# Mutating a nanobody against a RelE/ParE family toxin

The starting design is a nanobody that lies along a helix of its target, a type II toxin-antitoxin system RelE/ParE family toxin from Verrucomicrobiota. All structures and binding effects described here are computed predictions, not measurements.

Target sequence: MKSKPVVALPEVEADLRAAMAHYASWRPDGAEQLLAKYDETVGWIEWNPDAFPRKHGSIQRAILKQSYYLVYFRQETQRSVVLAVLDGRRDPQEIQGLLKARR

Starting nanobody: QVQLVESGGGLVQAGGSLRLSCAASGSLSDFRLGGWYRQAPGKERELVAAILTSGSTRYADSVKGRFTISRDNAKNTVYLQMNSLKPEDTAVYYCNFIEKGNVLRLEPPPEYWGKGTPVTVSS

Computed backbone of the complex, before any changes:
């Protein structure tokens, strides 16, 4: 196995900003904590993307530690692409439709 | 341009220990991932251990419990302590650093590799 660099779709910026705002409403440092969880998760996707389960065809899922948020990504030959960062409590069919649109 | 220099490799008997070091030359202020890979003759390079800026670590199953990765952030140096060495640990060991990028990035951050340090474990 080898590391692969990770990139993100432009839509992920809005996903992360929404998640940051959500966590900031609960605690003063919530936005910073969410970004730290995301950064750590991306680091492990970079190191070994094959360690993460497939949840929608070839799309893989990583859990942001101690949070409701999920990172969805797909692997390409030379990189992994983050497709979405979503609240895992959302309707599964809504999540599936969003991932299909971003694929 | 940042260069990585591995050191600490050599010949050791089975059951012995070695400590590898990987130091960045030049101005590497922050990196997200530091890690070690190894490549035995005729085999593909494989993951050994990794450490994130947070201090979180992961290990290949074949080395878990015997190897420990650590980091000195002030020196931009990553260490691999290898204990209970086995002949199957014989390989060239490479270190790898990935710079910390913008967390909302659309492009991969720069990645650096060392030239490798050979480790031979005799039975």
């Amino acid at each position: 196995m080898k590391s692969k660099p990770v990139v993100a779709l432009p839509e992920v910026e809005a996903d992360l900003r929404a998640a940051m705002a959500h966590y900031a409403s609960w605690r003063p440092d919530g936005a910073e904590q969410l970004l730290a969880k995301y950064d750590e998760t991306v680091g492990w996707i970079e190191w070994n993307p094959d360690a993460f389960p497939r949840k929608h065809g070839s799309i893989q899922r990583a859990i942001l530690k101690q949070s409701y948020y999920l990172v969805y990504f797909r692997q390409e030959t030379q990189r992994s692409v983050v497709l979405a960062v979503l609240d895992g409590r959302r309707d599964p069919q809504e999540i599936q439709g969003l991932l299909k649109a971003r694929r | 341009q940042v260069q990585l220099v591995e050191s600490g490799g050599g010949l050791v008997q089975a059951g012995g220990s070695l400590r590898l070091s990987c130091a960045a030359s030049g101005s590497l202020s922050d990196f997200r991932l530091g890690g070690w890979y190894r490549q035995a003759p005729g085999k593909e390079r494989e993951l050994v251990a990794a450490i994130l800026t947070s201090g979180s670590t992961r290990y290949a199953d074949s080395v878990k419990g015997r190897f420990t990765i650590s980091r000195d952030n002030a020196k931009n140096t990553v260490y691999l302590q290898m204990n209970s060495l086995k002949p199957e640990d014989t390989a060239v060991y490479y270190c790898n650093f990935i710079e910390k990028g913008n967390v909302l990035r659309l492009e991969p951050p720069p990645e650096y590799w060392g030239k490798g340090t050979p480790v031979t474990v005799s039975s």

Residues are numbered sequentially along each chain, not by an antibody scheme. The binder's R32, in CDR1, forms a salt bridge with target D39. Its L33, L47 and A50 gather around target W47, while L52, S56 and R58 in CDR2 meet target W44. CDR3 reaches from target E46 across to target P5, V7 and E13. Each trial mutates the best binder so far, called the parent sequence.

## Trial 1: S54→H + T57→L

In CDR2, S54 grazes target E40 and T57 grazes target W44. Per the model, the pair probably lowers affinity, and the parent sequence stays. The variant has no reliable pose; larger side chains may fit this edge poorly.

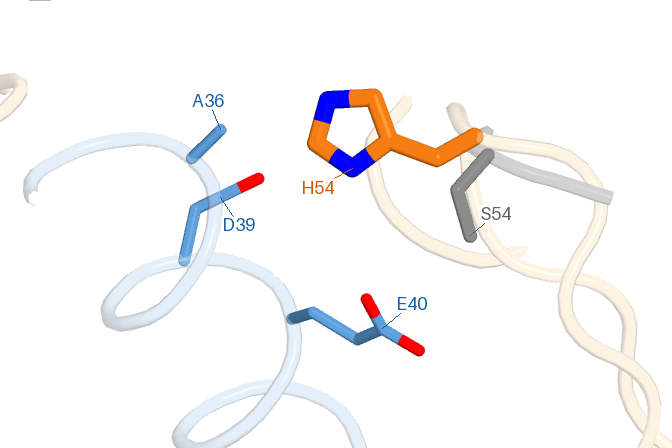
S54→H near target A36, D39 and E40, with the old side chain gray, the new one orange and target residues blue. Only one of the repeated predictions is pictured each time, with dashes for its possible hydrogen bonds; only those that persist from model to model count as bonds in the text.

## Trial 2: I98→R + V103→T

In CDR3, I98 rests against target E46, and V103 brushes target L16 and Y38. With these mutations, predicted binding gets better, and both enter the parent sequence.

R98 forms a salt bridge with target E46 and reaches target P5. New backbone hydrogen bonds join T103 to target A8 and binder R45 to target M1, although binder L106 leaves target P10. Pairing a positive charge with a carboxylate plausibly helps, but neither mutation is tested alone.

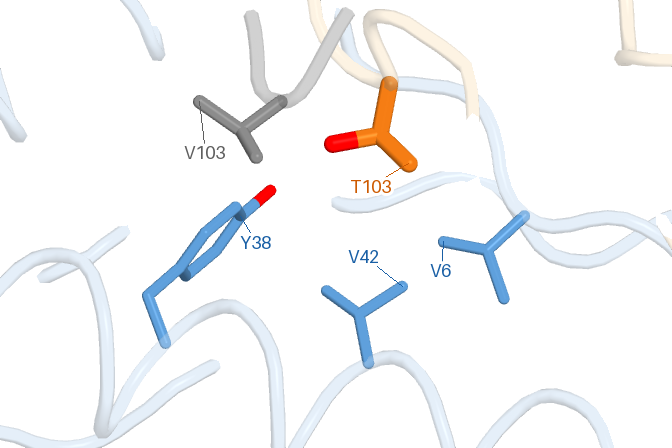
V103→T near target V6, Y38 and V42, with the old binder laid onto the new pose.

## Trial 3: L52→I + Y59→V + R98→L

L52 lies against target E40, G43 and W44, Y59 skims target W47, and R98 pairs with target E46. Built from the parent sequence, this variant is predicted to be much the weaker binder and is dropped.

I52 misses target G43, V59 has no lasting contact, and L98 touches target E46 without a salt bridge. Lost charge pairing and a poorer fit to the helix likely outweigh new contacts, such as a hydrogen bond from binder S54 to target E40.

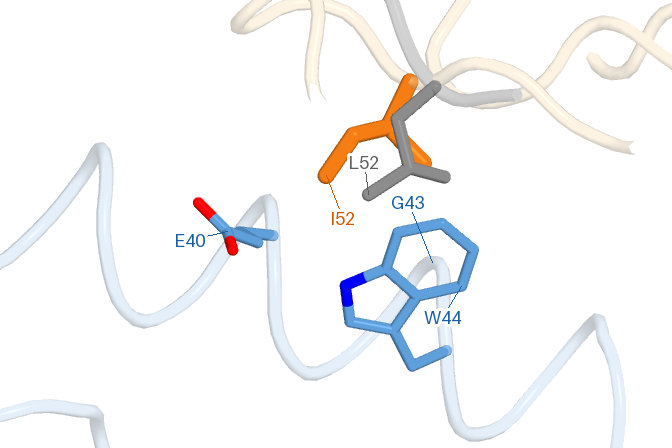
L52→I beside target E40, G43 and W44.

## Trial 4: R32→N + R58→G + P108→G

R32 covers target V42 and G43, R58 lies on target W44 and W47, and P108 meets target P5 and V7. For this variant, computed affinity falls sharply, so the parent sequence stands. No dependable pose emerges. Shortening side chains in all three CDRs probably removes too much packing surface.

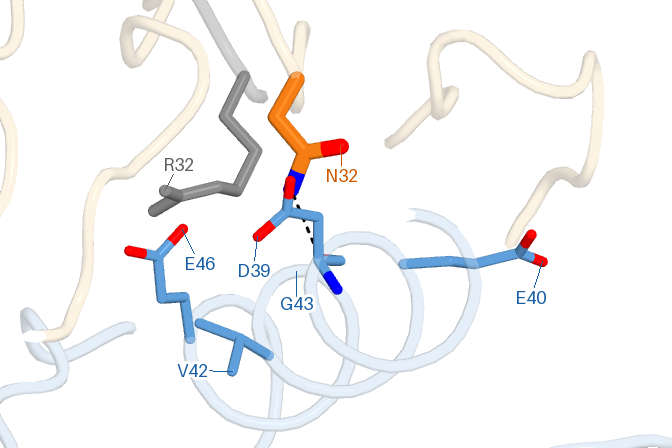
R32→N near target D39, V42, G43 and E46.

## Trial 5: R58→F + E107→S

R58 leans on target W44 and W47, while E107 only grazes target V7. The model suggests that these mutations greatly lower affinity, and they are discarded. The pose is uncertain. Arginine can lay its positive charge against a tryptophan ring, an interaction phenylalanine cannot reproduce, though E107→S may also contribute.

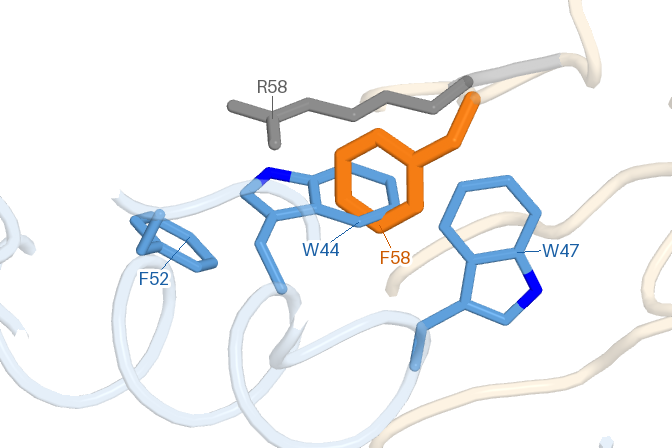
R58→F near target W44, W47 and F52, with the variant laid onto the earlier design's pose.

## Trial 6: L52→K + P108→I

L52 sits over target E40, G43 and W44, and P108 touches target P5 and V7. Here predicted binding gets much worse, leaving the parent sequence unchanged. The model cannot place the variant with confidence. Despite the nearby glutamate, lysine may be a poor substitute for leucine's nonpolar packing, but its effect cannot be separated from that of I108.

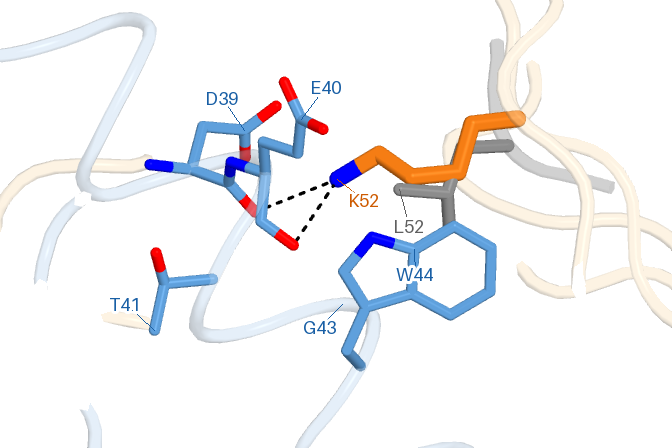
L52→K near target D39, E40, G43 and W44.

## Trial 7: S56→F + N96→F

S56 hydrogen-bonds to target E40 and touches target W44; N96 has marginal contact with target S3. The variant is expected to be a far weaker binder than the parent sequence and is set aside. It has no trustworthy pose. Phenylalanine cannot replace serine's hydrogen bond, and either ring may crowd its surroundings.

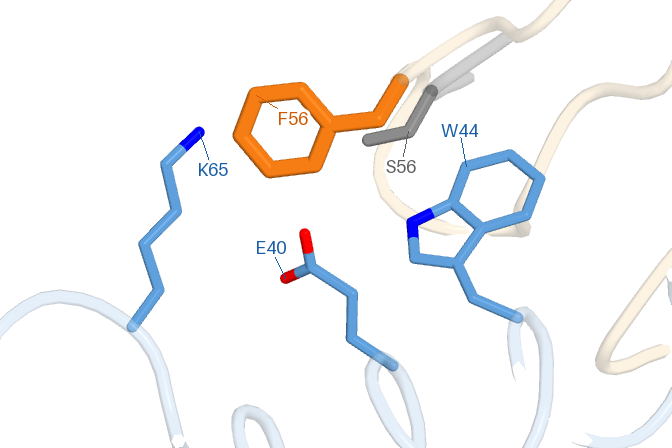
S56→F near target E40, W44 and K65.

## Trial 8: T53→S + K100→R + P109→T

Neither T53 in CDR2 nor K100 and P109 in CDR3 touch the target consistently. For this variant, predicted affinity rises greatly, and it becomes the parent sequence.

R100 forms a salt bridge with target D39, while S53 and T109 make no steady contact. Binder R32 and T103 also close on target D39, T103 through a hydrogen bond, and T103 reaches target L35. Some packing against target K2, P5 and E13 is lost. The polar network around the aspartate is a likely source of the gain, although the other two mutations could help by reshaping their loops.

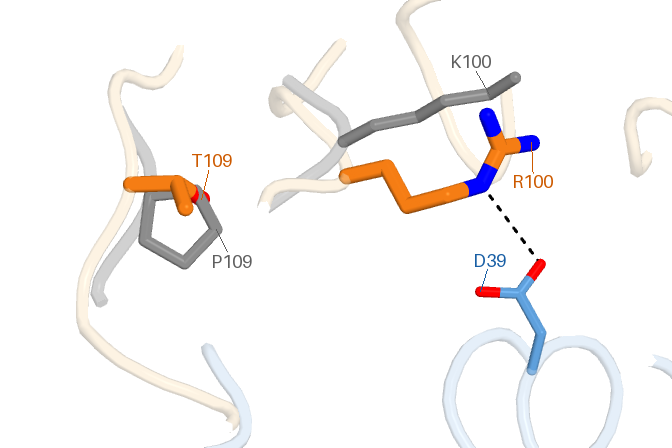
K100→R and P109→T, with target D39.

## Trial 9: Y59→E + L104→M + R105→F

Y59 brushes target W47, L104 nestles against target L16 and L35, and R105 forms a salt bridge with target E13. Per the model, this combination probably lowers affinity, and it is not kept.

E59 remains peripheral. M104 meets target E13, L16 and M20 but leaves target L35, and F105 touches target E13 without pairing with its charge. Either loss could matter, as could binder R32 no longer packing against target D39.

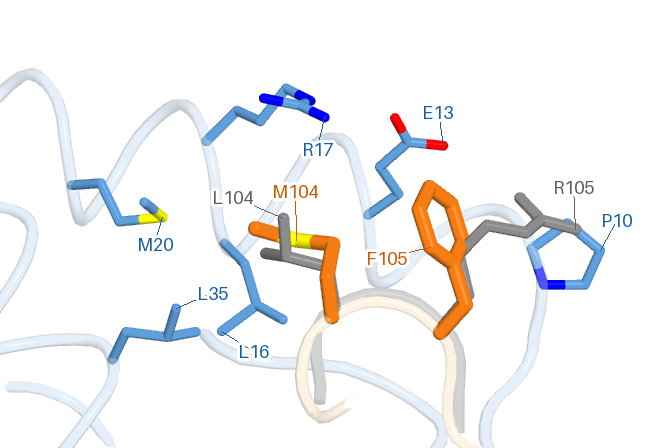
L104→M and R105→F near target E13, L16, M20 and L35.

## Trial 10: R98→I + R100→K + T103→V

R98 pairs with target E46, R100 pairs with target D39, and T103 hydrogen-bonds to that same aspartate. When all three revert to their starting residues, modelled binding gets worse, so the parent sequence is retained.

I98 keeps only packing against target E46, and K100 scarcely reaches target D39. V103 still touches target Y38 and D39 but loses the hydrogen bond and target L35. This supports the joint value of the polar contacts without ranking them.

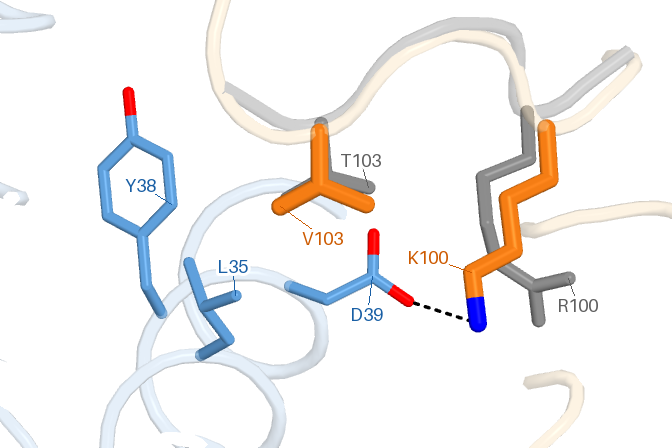
T103→V and R100→K near target L35, Y38 and D39.

## Trial 11: S54→R + R98→N + R100→K

S54 sits at the fringe of target E40, while R98 and R100 form salt bridges with target E46 and D39, respectively. This variant is the weaker binder in the prediction and is not carried forward.

R54 only grazes target A36. K100 keeps the salt bridge this time, so arginine is not the only residue able to make it. N98 hydrogen-bonds to target E46 but lacks a charge and misses target P5, which may account for part of the decline.

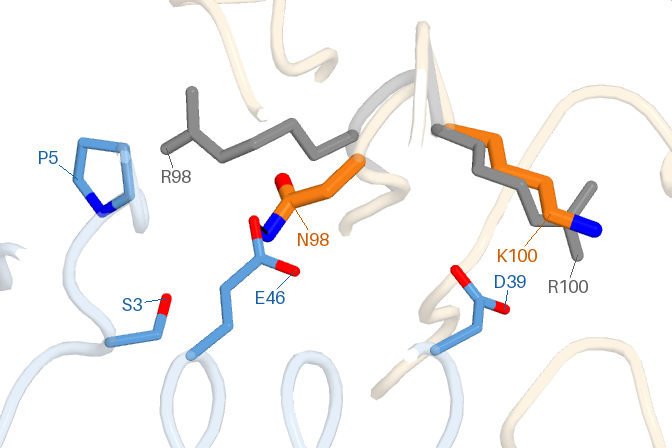
R98→N and R100→K near target P5, D39 and E46.

## Trial 12: R32→V + R58→V

R32 now spans target V42 and G43 and forms salt bridges with target D39 and E46; R58 lies against target W44 and W47. Relative to the parent sequence, computed affinity falls steeply, and the variant is dropped. No clear pose is found. Valine has neither arginine's reach nor its charge, so both sites probably suffer.

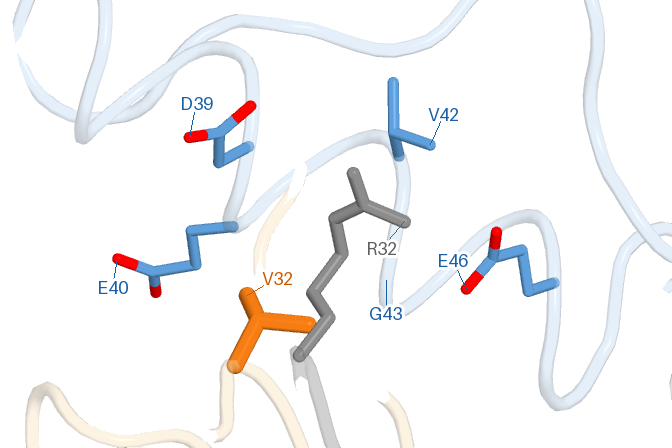
R32→V near target D39, V42, G43 and E46.

## Trial 13: L52→Q + R58→Y

L52 contacts target E40, G43 and W44, and R58 contacts target W44 and W47. According to the model, the pair probably reduces affinity, and the parent sequence stays.

Q52 hydrogen-bonds to the backbone of target E40 but, like isoleucine earlier, misses target G43. Y58 still touches both tryptophans, without a positive charge. Leucine's shape and arginine's charge may be worth more than the added hydrogen bond.

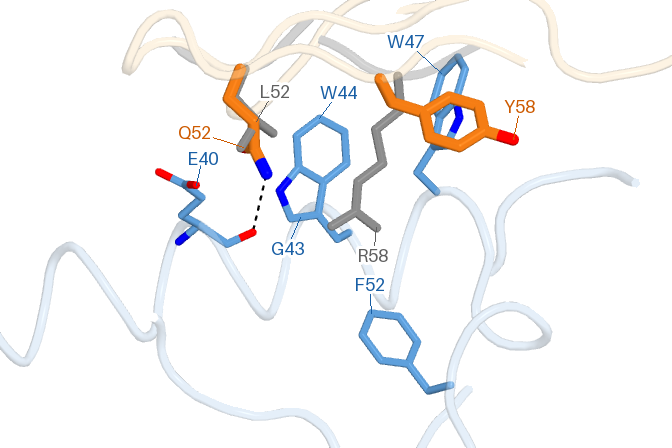
L52→Q and R58→Y near target E40, G43, W44 and W47.

## Trial 14: R32→Y + R98→Y

Both arginines form salt bridges with target E46, and R32 also pairs with target D39. With tyrosines in their place, predicted binding gets far worse, and neither is kept.

Y32 touches target G43 and hydrogen-bonds to target E46. Y98 hydrogen-bonds to target S3 and lies against target P5 and E46. The salt bridges vanish, however, as does the hydrogen bond from binder T103 to target D39. Neutral rings appear to be poor replacements on this acidic face.

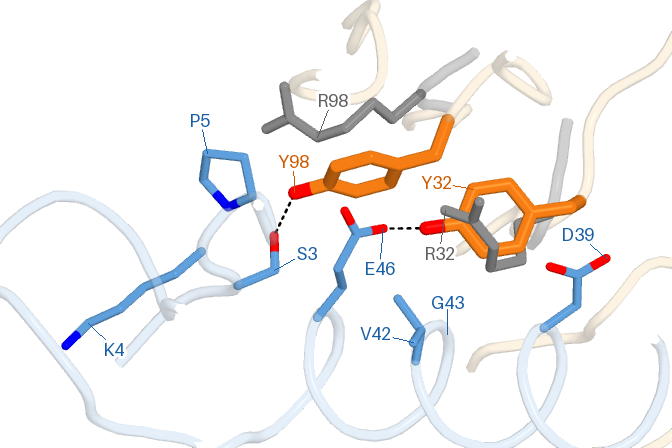
R32→Y and R98→Y near target S3, P5, D39, G43 and E46.

## Trial 15: G34→I + P108→V

G34 in CDR1 has no stable target contact, and P108 rests on target V7. The variant is predicted to be the stronger binder and becomes the parent sequence.

I34 makes no steady contact either, V108 only brushes target P5 and V7, and binder S56 regains packing against target W44. These contacts do little to explain the gain; an effect within the nanobody itself is possible.

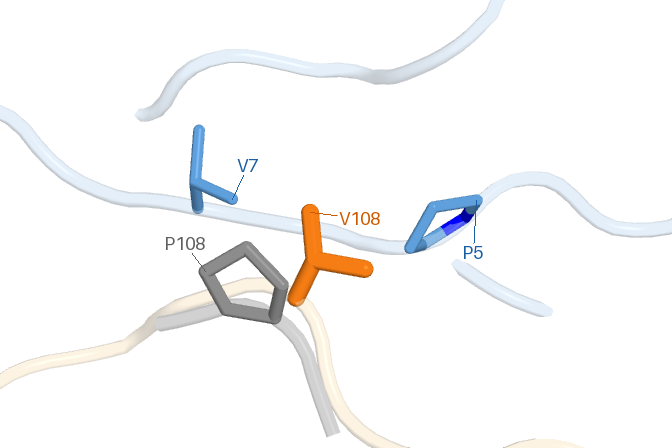
P108→V beside target P5 and V7.

## Trial 16: L106→Y + V108→L

L106 fits among target V6, V7, A8, Y38 and V42, with a backbone hydrogen bond to target A8. V108 lightly touches target P5 and V7. For this variant, expected affinity falls sharply, so the parent sequence stands.

Y106 keeps the backbone bond and adds a hydrogen bond to target D39, but no longer packs against target V6 and A8. L108 lies more fully on target P5 and V7. Meanwhile, binder T103 loses its bond to target D39, and binder R32 leaves target V42 and G43. The larger tyrosine may be displacing these neighbors.

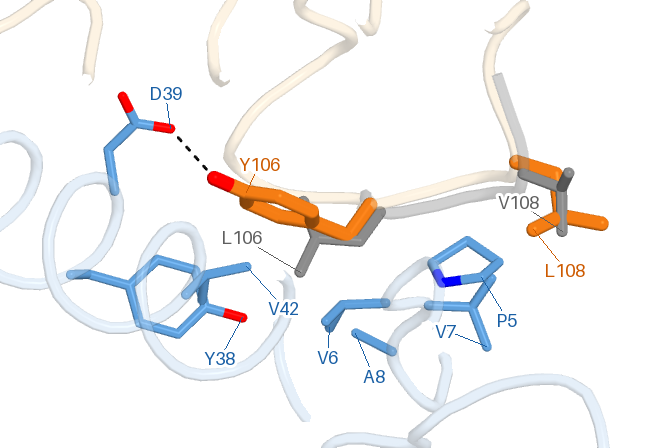
L106→Y and V108→L near target P5, V7, Y38, D39 and V42.

## The resulting design

The best design carries G34→I + T53→S + I98→R + K100→R + V103→T + P108→V + P109→T. It has a confidently modelled interface and is predicted to bind far better than the starting design.

Final nanobody: QVQLVESGGGLVQAGGSLRLSCAASGSLSDFRLIGWYRQAPGKERELVAAILSSGSTRYADSVKGRFTISRDNAKNTVYLQMNSLKPEDTAVYYCNFRERGNTLRLEVTPEYWGKGTPVTVSS

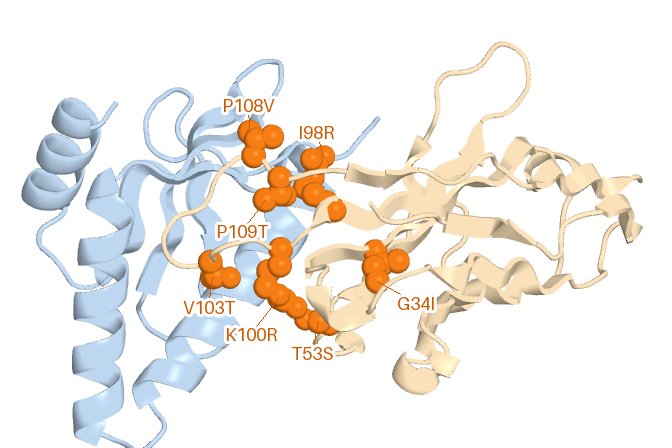
The whole final complex, with the target pale blue, the binder pale orange and side chains that differ from the start as orange spheres.

## What this target wants from a binder

The predictions favor positive and hydrogen-bonding side chains opposite the target's acidic residues. Binder R32, R100 and T103 converge on target D39, R105 pairs with target E13, and S56 bonds to target E40. Arginine is also favored at binder position 98, although its salt bridge to target E46 is not evident in the final model, where it rests on target P5.

The favored packing uses leucines: L52 over target G43, L104 against target L16 and L35, and L106 between the target's strand and helix, where it also makes a backbone bond to target A8. Binder R58 covers target W44, and L33, Y37, L47 and A50 surround target W47.

Because every trial combines mutations, these preferences are inferences. The predictions argue against neutral replacements for the interface arginines, aromatic bulk at binder positions 56 and 106, and giving up a leucine's fit or a salt bridge to gain a hydrogen bond.